The target is a putative beta-lactamase-inhibitor-like, PepSY-like domain protein from the Bacteroidota/Chlorobiota group. Its binding site spans several strands, a neighboring helix and nearby loops, mixing nonpolar patches with charged side chains.

Target sequence: MKTKNLLIALLLFSFTAFAQQVNVPKSAKDAFSKLYPKATEVKWDKENQGYEASFKLNGKDMSVIFDKDGKVMETETAIEISQLPKGVEKYVMDNFKGYKITGAAKIVKANGEELFEAEITKGKEKKDLFFDKNGKPEKKDVNKESEKENEKEEDEKD

The starting design, an 80-residue minibinder: SKNVTPEEKEEMKRKVLRRARRVLPDEFTYLVKLYRKYERKKEKGEKDELLEQEIQVAKHNIPARHQWYVKKYEEILALN

Structure prediction before any mutation:
């Protein structure tokens, strides 16, 4: 009797007490709706750098971080392993014996820097490795291999 | 006629980009790299939905006061 009533009361009070709401600025919500109108399973989180939307689009997991003004600070998109830059597979084979690539993502930062993440797995051990667009591993610093794409060098003085 | 030579089209692009890069060098450099990749894929008959979305995000990040450069560049891309 008393135990039954106590359980009901605990359930009723616990339903609403600790819901935490992310206060996402209108500018970020509007930018998201404009950029990703067909997104599903949308979840917002607050990050130190802004507001992160995690969602599905065309069967792919994605996340996007907006600042308070609705500027995109970073995108992360699940990609096929075959879309990793050349050289990533060899690097893993050479330096991570027994690991296999089991997942891939592309990260784009606000300045246009592109990073590629490879999830590698050996049994239950998982590691995330980061590479630039040329397949060179990152050492926690931004690798500006984009000077290779400037081989054509824009001639501002022509 | 309305047509421009490929050389004229490239010169028009270069002029717009020179000015755009003075105000937002990183953003416009990246946007142009995406458009060049898009043009190459279009020439091969390839479709790349991720690239198209990346272009939309890059355009979105250009402040409203500089969107004129994006519109001008896209107008040039539409020339035959």
């Amino acid at each position: 009797m008393k135990t039954k009533n106590l359980l009901i009361a605990l359930l009723l009070f616990s339903f609403t007490a600790f819901a935490q709401q992310v206060n996402v600025p209108k500018s970020a919500k509007d930018a998201f709706s404009k950029l990703y109108p067909k997104a599903t399973e949308v979840k917002w989180d607050k990050e130190n750098q802004g507001y992160e939307a995690s969602f599905k689009l065309n069967g792919k997991d994605m996340s996007v971080i907006f600042d308070k003004d609705g500027k995109v600070m970073e995108t992360e998109t699940a990609i096929e392993i075959s879309q990793l830059p050349k050289g990533v597979e060899k690097y893993v084979m050479d330096n991570f014996k027994g690991y296999k690539i089991t997942g891939a993502a592309k990260i784009v930062k606000a300045n246009g820097e592109e990073l590629f993440e490879a999830e590698i797995t050996k049994g239950k051990e998982k590691k995330d490795l980061f590479f630039d667009k040329n397949g060179k591993p990152e050492k926690k610093d931004v690798n500006k291999e984009s000077e290779k794409e400037n081989e054509k060098e824009e001639d501002e003085k022509d | 006629s309305k047509n421009v030579t490929p050389e004229e089209k490239e010169e028009m692009k270069r002029k717009v980009l020179r000015r755009a890069r003075r105000v937002l060098p990183d953003e416009f450099t990246y946007l142009v790299k995406l458009y060049r990749k898009y043009e190459r894929k279009k020439e091969k008959g390839e479709k790349d939905e991720l690239l198209e979305q990346e272009i939309q995000v890059a355009k979105h990040n250009i402040p409203a006061r500089h969107q004129w450069y994006v519109k001008k560049y896209e107008e040039i891309l539409a020339l035959n």

Initially, the binder's second helix makes most of the contacts: L50 rests on target T77, V57 and N61 on target V72, and H60 on target A31 and L35. From the first helix, Y30 reaches target V108, G112 and E114. All structures and binding changes here come from a computational model's assessment of each variant, and none is measured.

## Design 1: A64V and W68Q

With A64V and W68Q in the second helix, predicted affinity rises sharply. Neither position holds a steady contact before or after, so the contacts don't explain the gain. Both substitutions are kept.

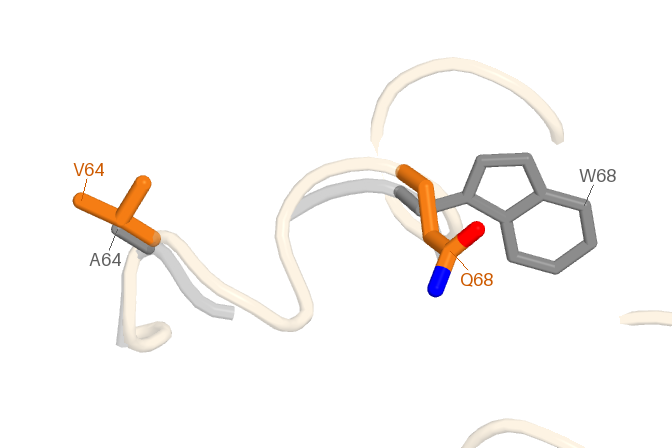
A64V and W68Q, with old side chains gray and new ones orange; target residues, otherwise blue, are too distant to appear. Each close-up shows one of several predicted models, with close polar atoms joined by dashes; the description keeps to bonds found in a majority of the models.

## Design 2: R36N, L50H and N61W

Combining R36N, L50H and N61W sends computed binding far down, and the binder can no longer be placed reliably. Its R36 only grazed the target, but L50 lay against target T77, and N61 hydrogen-bonded to the backbone of target V72. Tryptophan may be too bulky for that spot, though any of the three could contribute.

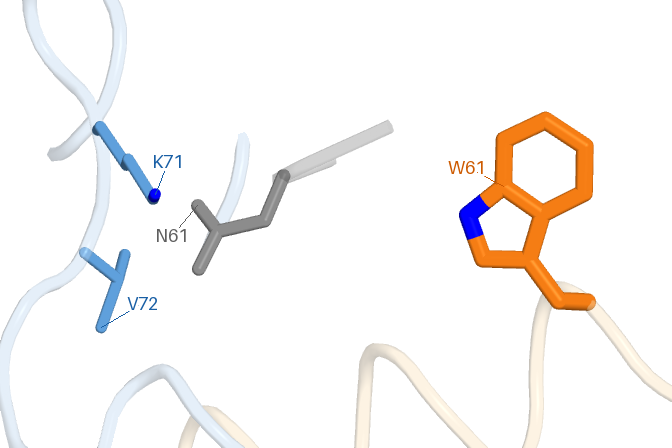
N61W laid onto the earlier pose, beside target K71 and V72.

## Design 3: P25K

P25K, in the first helix, is predicted to be beneficial and is carried forward. Neither side chain engages the target steadily, but the binder shifts: its V64 meets target D69 and K71, and its R19 forms a salt bridge with target E151. Removing a rigid proline may let the helix settle differently.

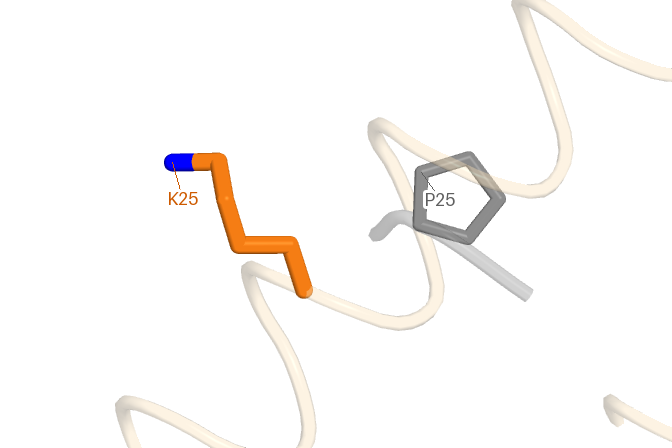
P25K, with no target residue near enough to draw.

## Design 4: N61D

N61D is predicted to be strongly deleterious, leaving no dependable binding pose. The asparagine nestled against target K71 and V72 and bonded to the latter's backbone. Aspartate is about the same size, but it is charged and its side chain cannot donate a hydrogen bond, which suggests that the neutral amide matters.

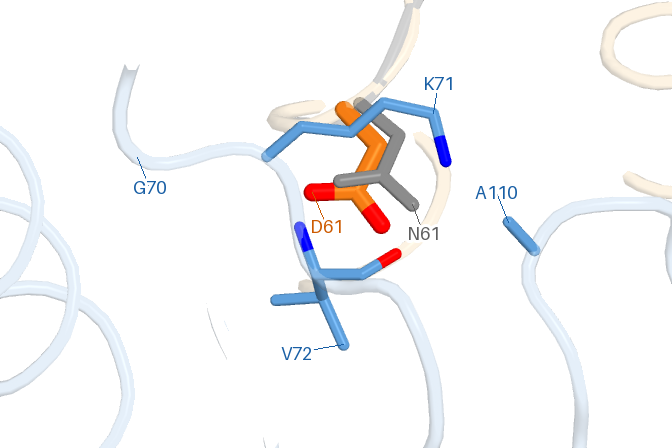
N61D laid onto the earlier pose, with target G70, K71, V72 and A110.

## Design 5: R19L and Q53M

The modelled interface improves with R19L and Q53M, making this the best design so far. Binder position 19 gives up its salt bridge to target E151. Position 53 trades a hydrogen bond to the backbone of target L35, and contact with Y36, for contact with target M62.

Binder E54 now touches target V108, while binder Y30 loses that contact and its bond to target E114. The nonpolar methionine pairing may help, but neither substitution is tested alone.

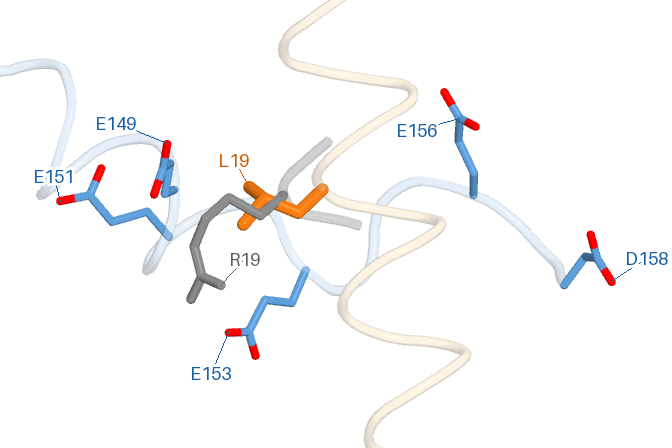
R19L, with target E149, E151, E153, E156 and D158.

## Design 6: D26R and E27R

With D26R and E27R in the first helix, predicted affinity falls steeply. Position 26 has no steady partner either way, and position 27 still brushes target A110. The binder moves, restoring Y30's contacts with target V108 and E114 but pulling V64 off target D69 and K71. The double charge reversal may favor a poorer orientation.

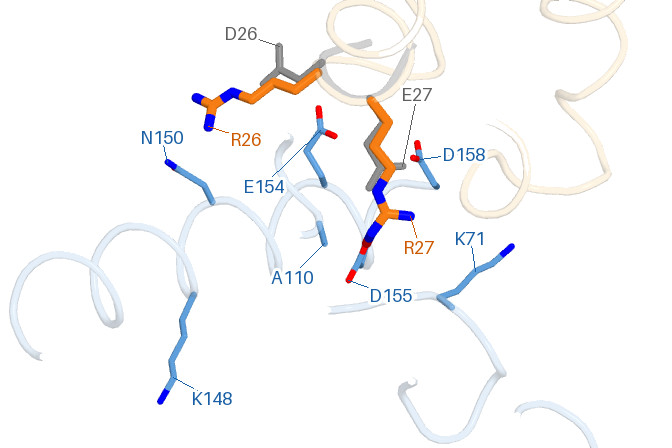
D26R and E27R, with target residues including K71, A110 and K148.

## Design 7: R18K

R18K is predicted to be neutral and is not kept. This first-helix position stays positive, exchanging a faint contact with target D155 for faint ones with E153, E156 and D158. Binder R22 gains a hydrogen bond to the backbone of target K152, without evident benefit.

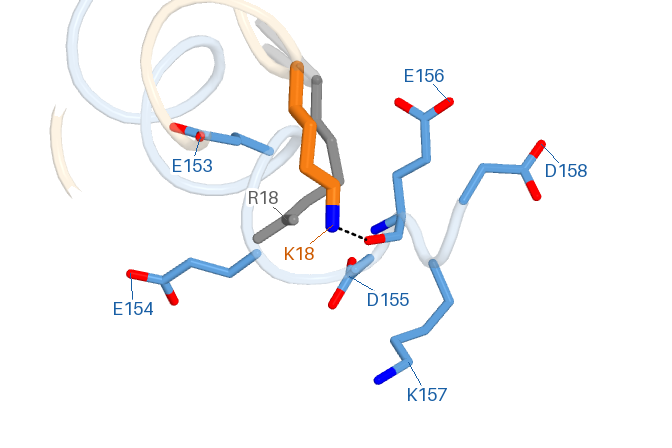
R18K, with target residues E153 through D158.

## Design 8: D26R, E27R and E39K

Together, D26R, E27R and E39K make the modelled interface deteriorate badly relative to the best design so far. The arginines only skim the target, and position 39 has no lasting contact in either form. As in design 6, the binder shifts and its V64 leaves target D69 and K71, so the extra lysine offers no rescue.

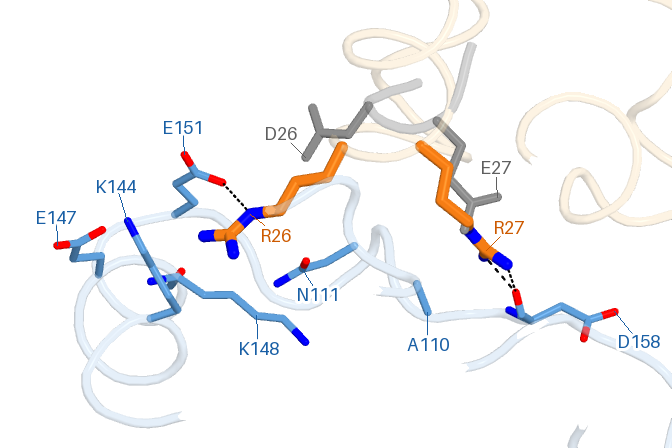
D26R and E27R, with target residues including A110, N111 and K148.

## Design 9: K15N and L19K

K15N and L19K leave computed binding about level, and neither is retained. Binder position 15 loses its contact with target E153, while the new K19 settles against target E156. These changes may cancel, or the target's charged tail may simply contribute little.

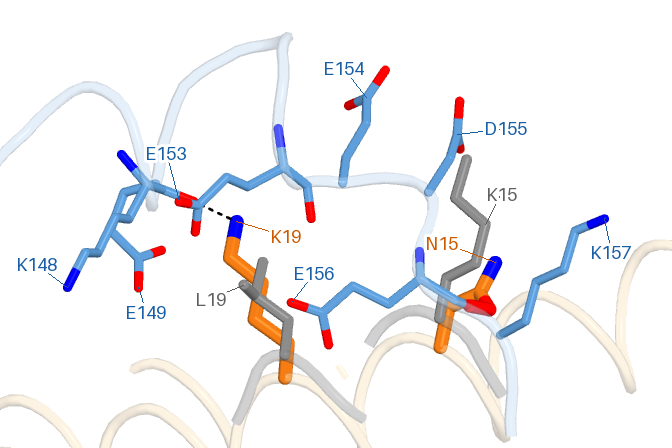
K15N and L19K, with target residues including E153 and E156.

## Design 10: E27R, E54Q and L77E

Computed binding goes up with E27R, E54Q and L77E, and all three are carried forward. Binder E54 had a salt bridge to target K106 but sat near the like-charged target E114. Glutamine gives up the bridge and hydrogen-bonds to E114, plausibly relieving repulsion while staying against target V108.

Binder R27 bonds to the backbone of target A110 and N111, and binder R65 to that of A110. Position 77 has no steady contact before or after. Credit cannot be divided, but E27R's presence here makes D26R, or the two arginines together, a likelier cause of the earlier losses.

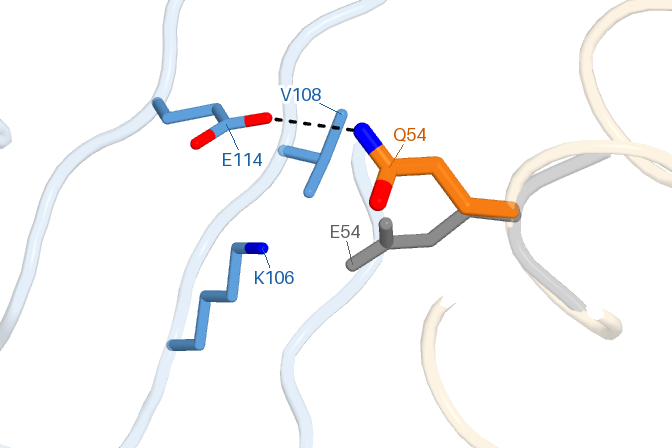
E54Q, with target K106, V108 and E114.

## Design 11: R27F

After R27F, predicted affinity is essentially unchanged, so arginine stays. Phenylalanine cannot make arginine's hydrogen bonds and only grazes target K71 and A110. Binder Q54 switches its bond from target E114 to T75, and the binder's own K71 loses a salt bridge to target D69. The lost polar links appear dispensable or replaceable.

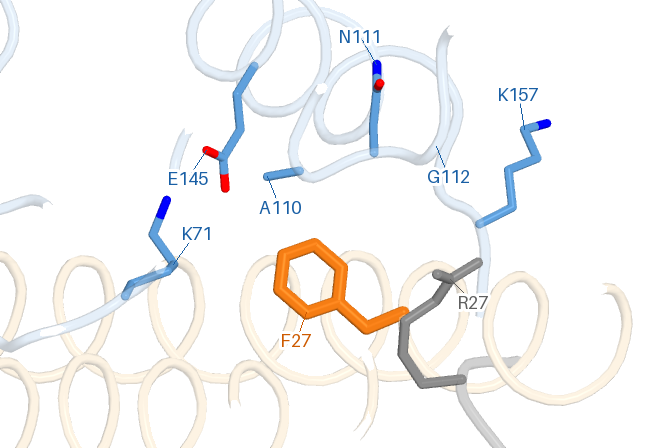
R27F, with target residues including K71, A110, N111 and G112.

## Design 12: R27Y

R27Y is predicted to be neutral and is set aside. Tyrosine leans on target K71 and A110 in place of arginine's backbone bonds. Elsewhere, binder Y30, E49 and M53 gain contacts with target N111, N58 and L57, respectively, perhaps offsetting the loss.

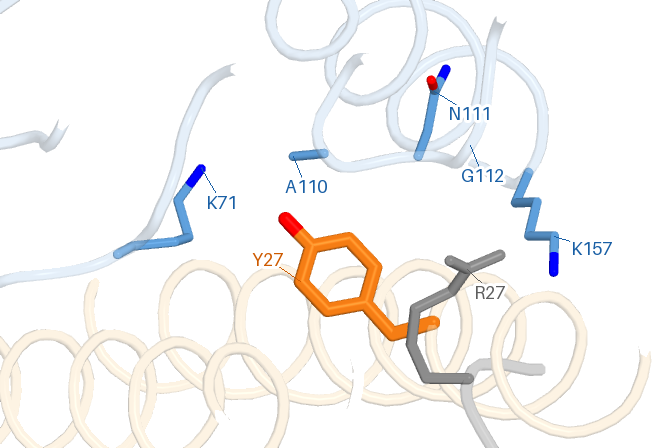
R27Y, with target K71, A110, N111, G112 and K157.

## Design 13: M53S and R65M

With M53S and R65M, the modelled interface holds steady, and the best design so far stands. The small serine loses contact with target M62 and just reaches Y36. Binder M65 stays against target K71, shedding both arginine's like-charge repulsion there and its bond to target A110. Gains and losses may balance.

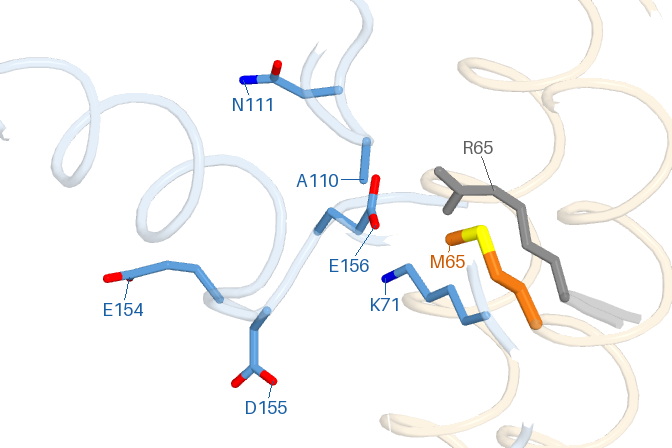
R65M, with target residues including K71, A110 and N111.

## Design 14: R27E, R40K and R65E

The combination of R27E, R40K and R65E is predicted to be highly deleterious. Binder E27 forms a salt bridge with target K71, but position 65 loses its contacts, and position 40 remains unengaged. As the binder shifts, its V64 parts from target D69 and K71. One attractive charge pair apparently cannot make up for that rearrangement.

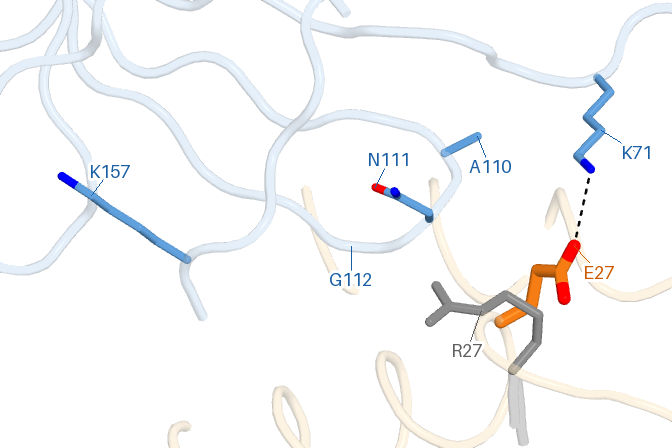
R27E, with target residues including K71, A110 and N111.

## Design 15: V57I and Q68R

V57I and Q68R bring a large fall in predicted affinity. The bigger isoleucine keeps contact with target V72 and adds L35. In the best design so far, binder Q68 hydrogen-bonds to target D67 and D69, yet arginine holds neither, despite its complementary charge. The pose changes, and binder R27 loses its backbone bonds to the target. Either larger side chain could be upsetting the fit.

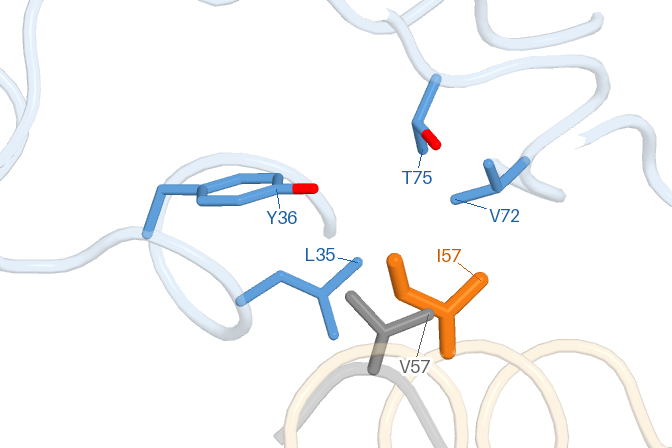
V57I, with target L35, Y36, V72 and T75.

## Design 16: K33Q, V64E and K71N

When the binder takes K33Q, V64E and K71N, computed binding goes down sharply and the pose shifts. Position 33 has no steady partner either way. Position 64 loses its seat on target D69, G70 and K71, and binder position 71 loses its salt bridge to target D69. That aspartate may repel the new glutamate, although V64E is not isolated.

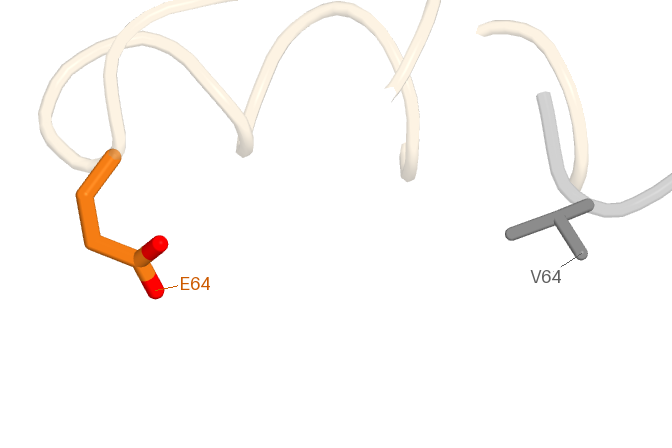
V64E, with the old binder laid onto the new pose and no target residue close enough to draw.

## What the predictions favor

The best design overall is design 10, with predicted affinity far above the start. It carries R19L, P25K, E27R, Q53M, E54Q, A64V, W68Q and L77E.

Final sequence: SKNVTPEEKEEMKRKVLRLARRVLKDRFTYLVKLYRKYERKKEKGEKDELLEMQIQVAKHNIPVRHQQYVKKYEEIEALN

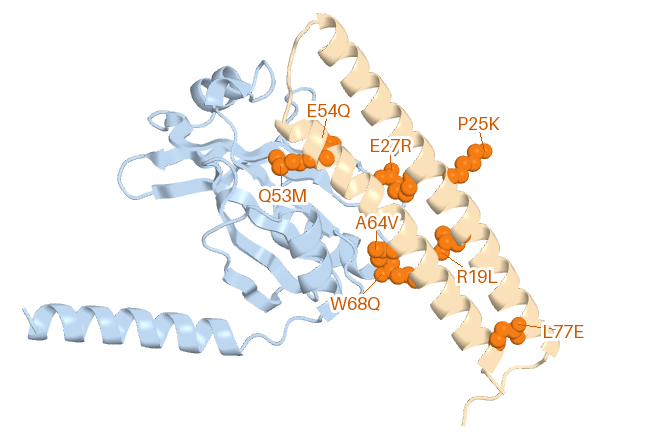
The final complex, with the target pale blue, the binder pale orange and side chains that differ from the start as orange spheres.

The binder's second helix carries the modelled interface. The clearest preference is for asparagine at 61, bonded to the backbone of target V72. Around it, the predictions favor a design with nonpolar L50 and V57 against target T77 and V72, and H60 against the target helix. Compact V64 and hydrogen-bonding Q68 meet the target loop from D67 to K71, while neutral Q54 sits beside target E114. These supporting preferences are inferred from contacts and combined substitutions.

There is more freedom at binder position 27, which accepts arginine, phenylalanine or tyrosine, and at 53 and 65, which tolerate serine and methionine together. Extra contacts with the target's charged tail show no clear benefit. The predictions argue against aspartate at binder position 61 and, less certainly, against tryptophan there, paired arginines at 26 and 27, glutamate at 64 or 65, and enlarging 57 and 68 together. Several of the largest computed losses share one feature to avoid: the second helix loses contacts with the target loop around D69.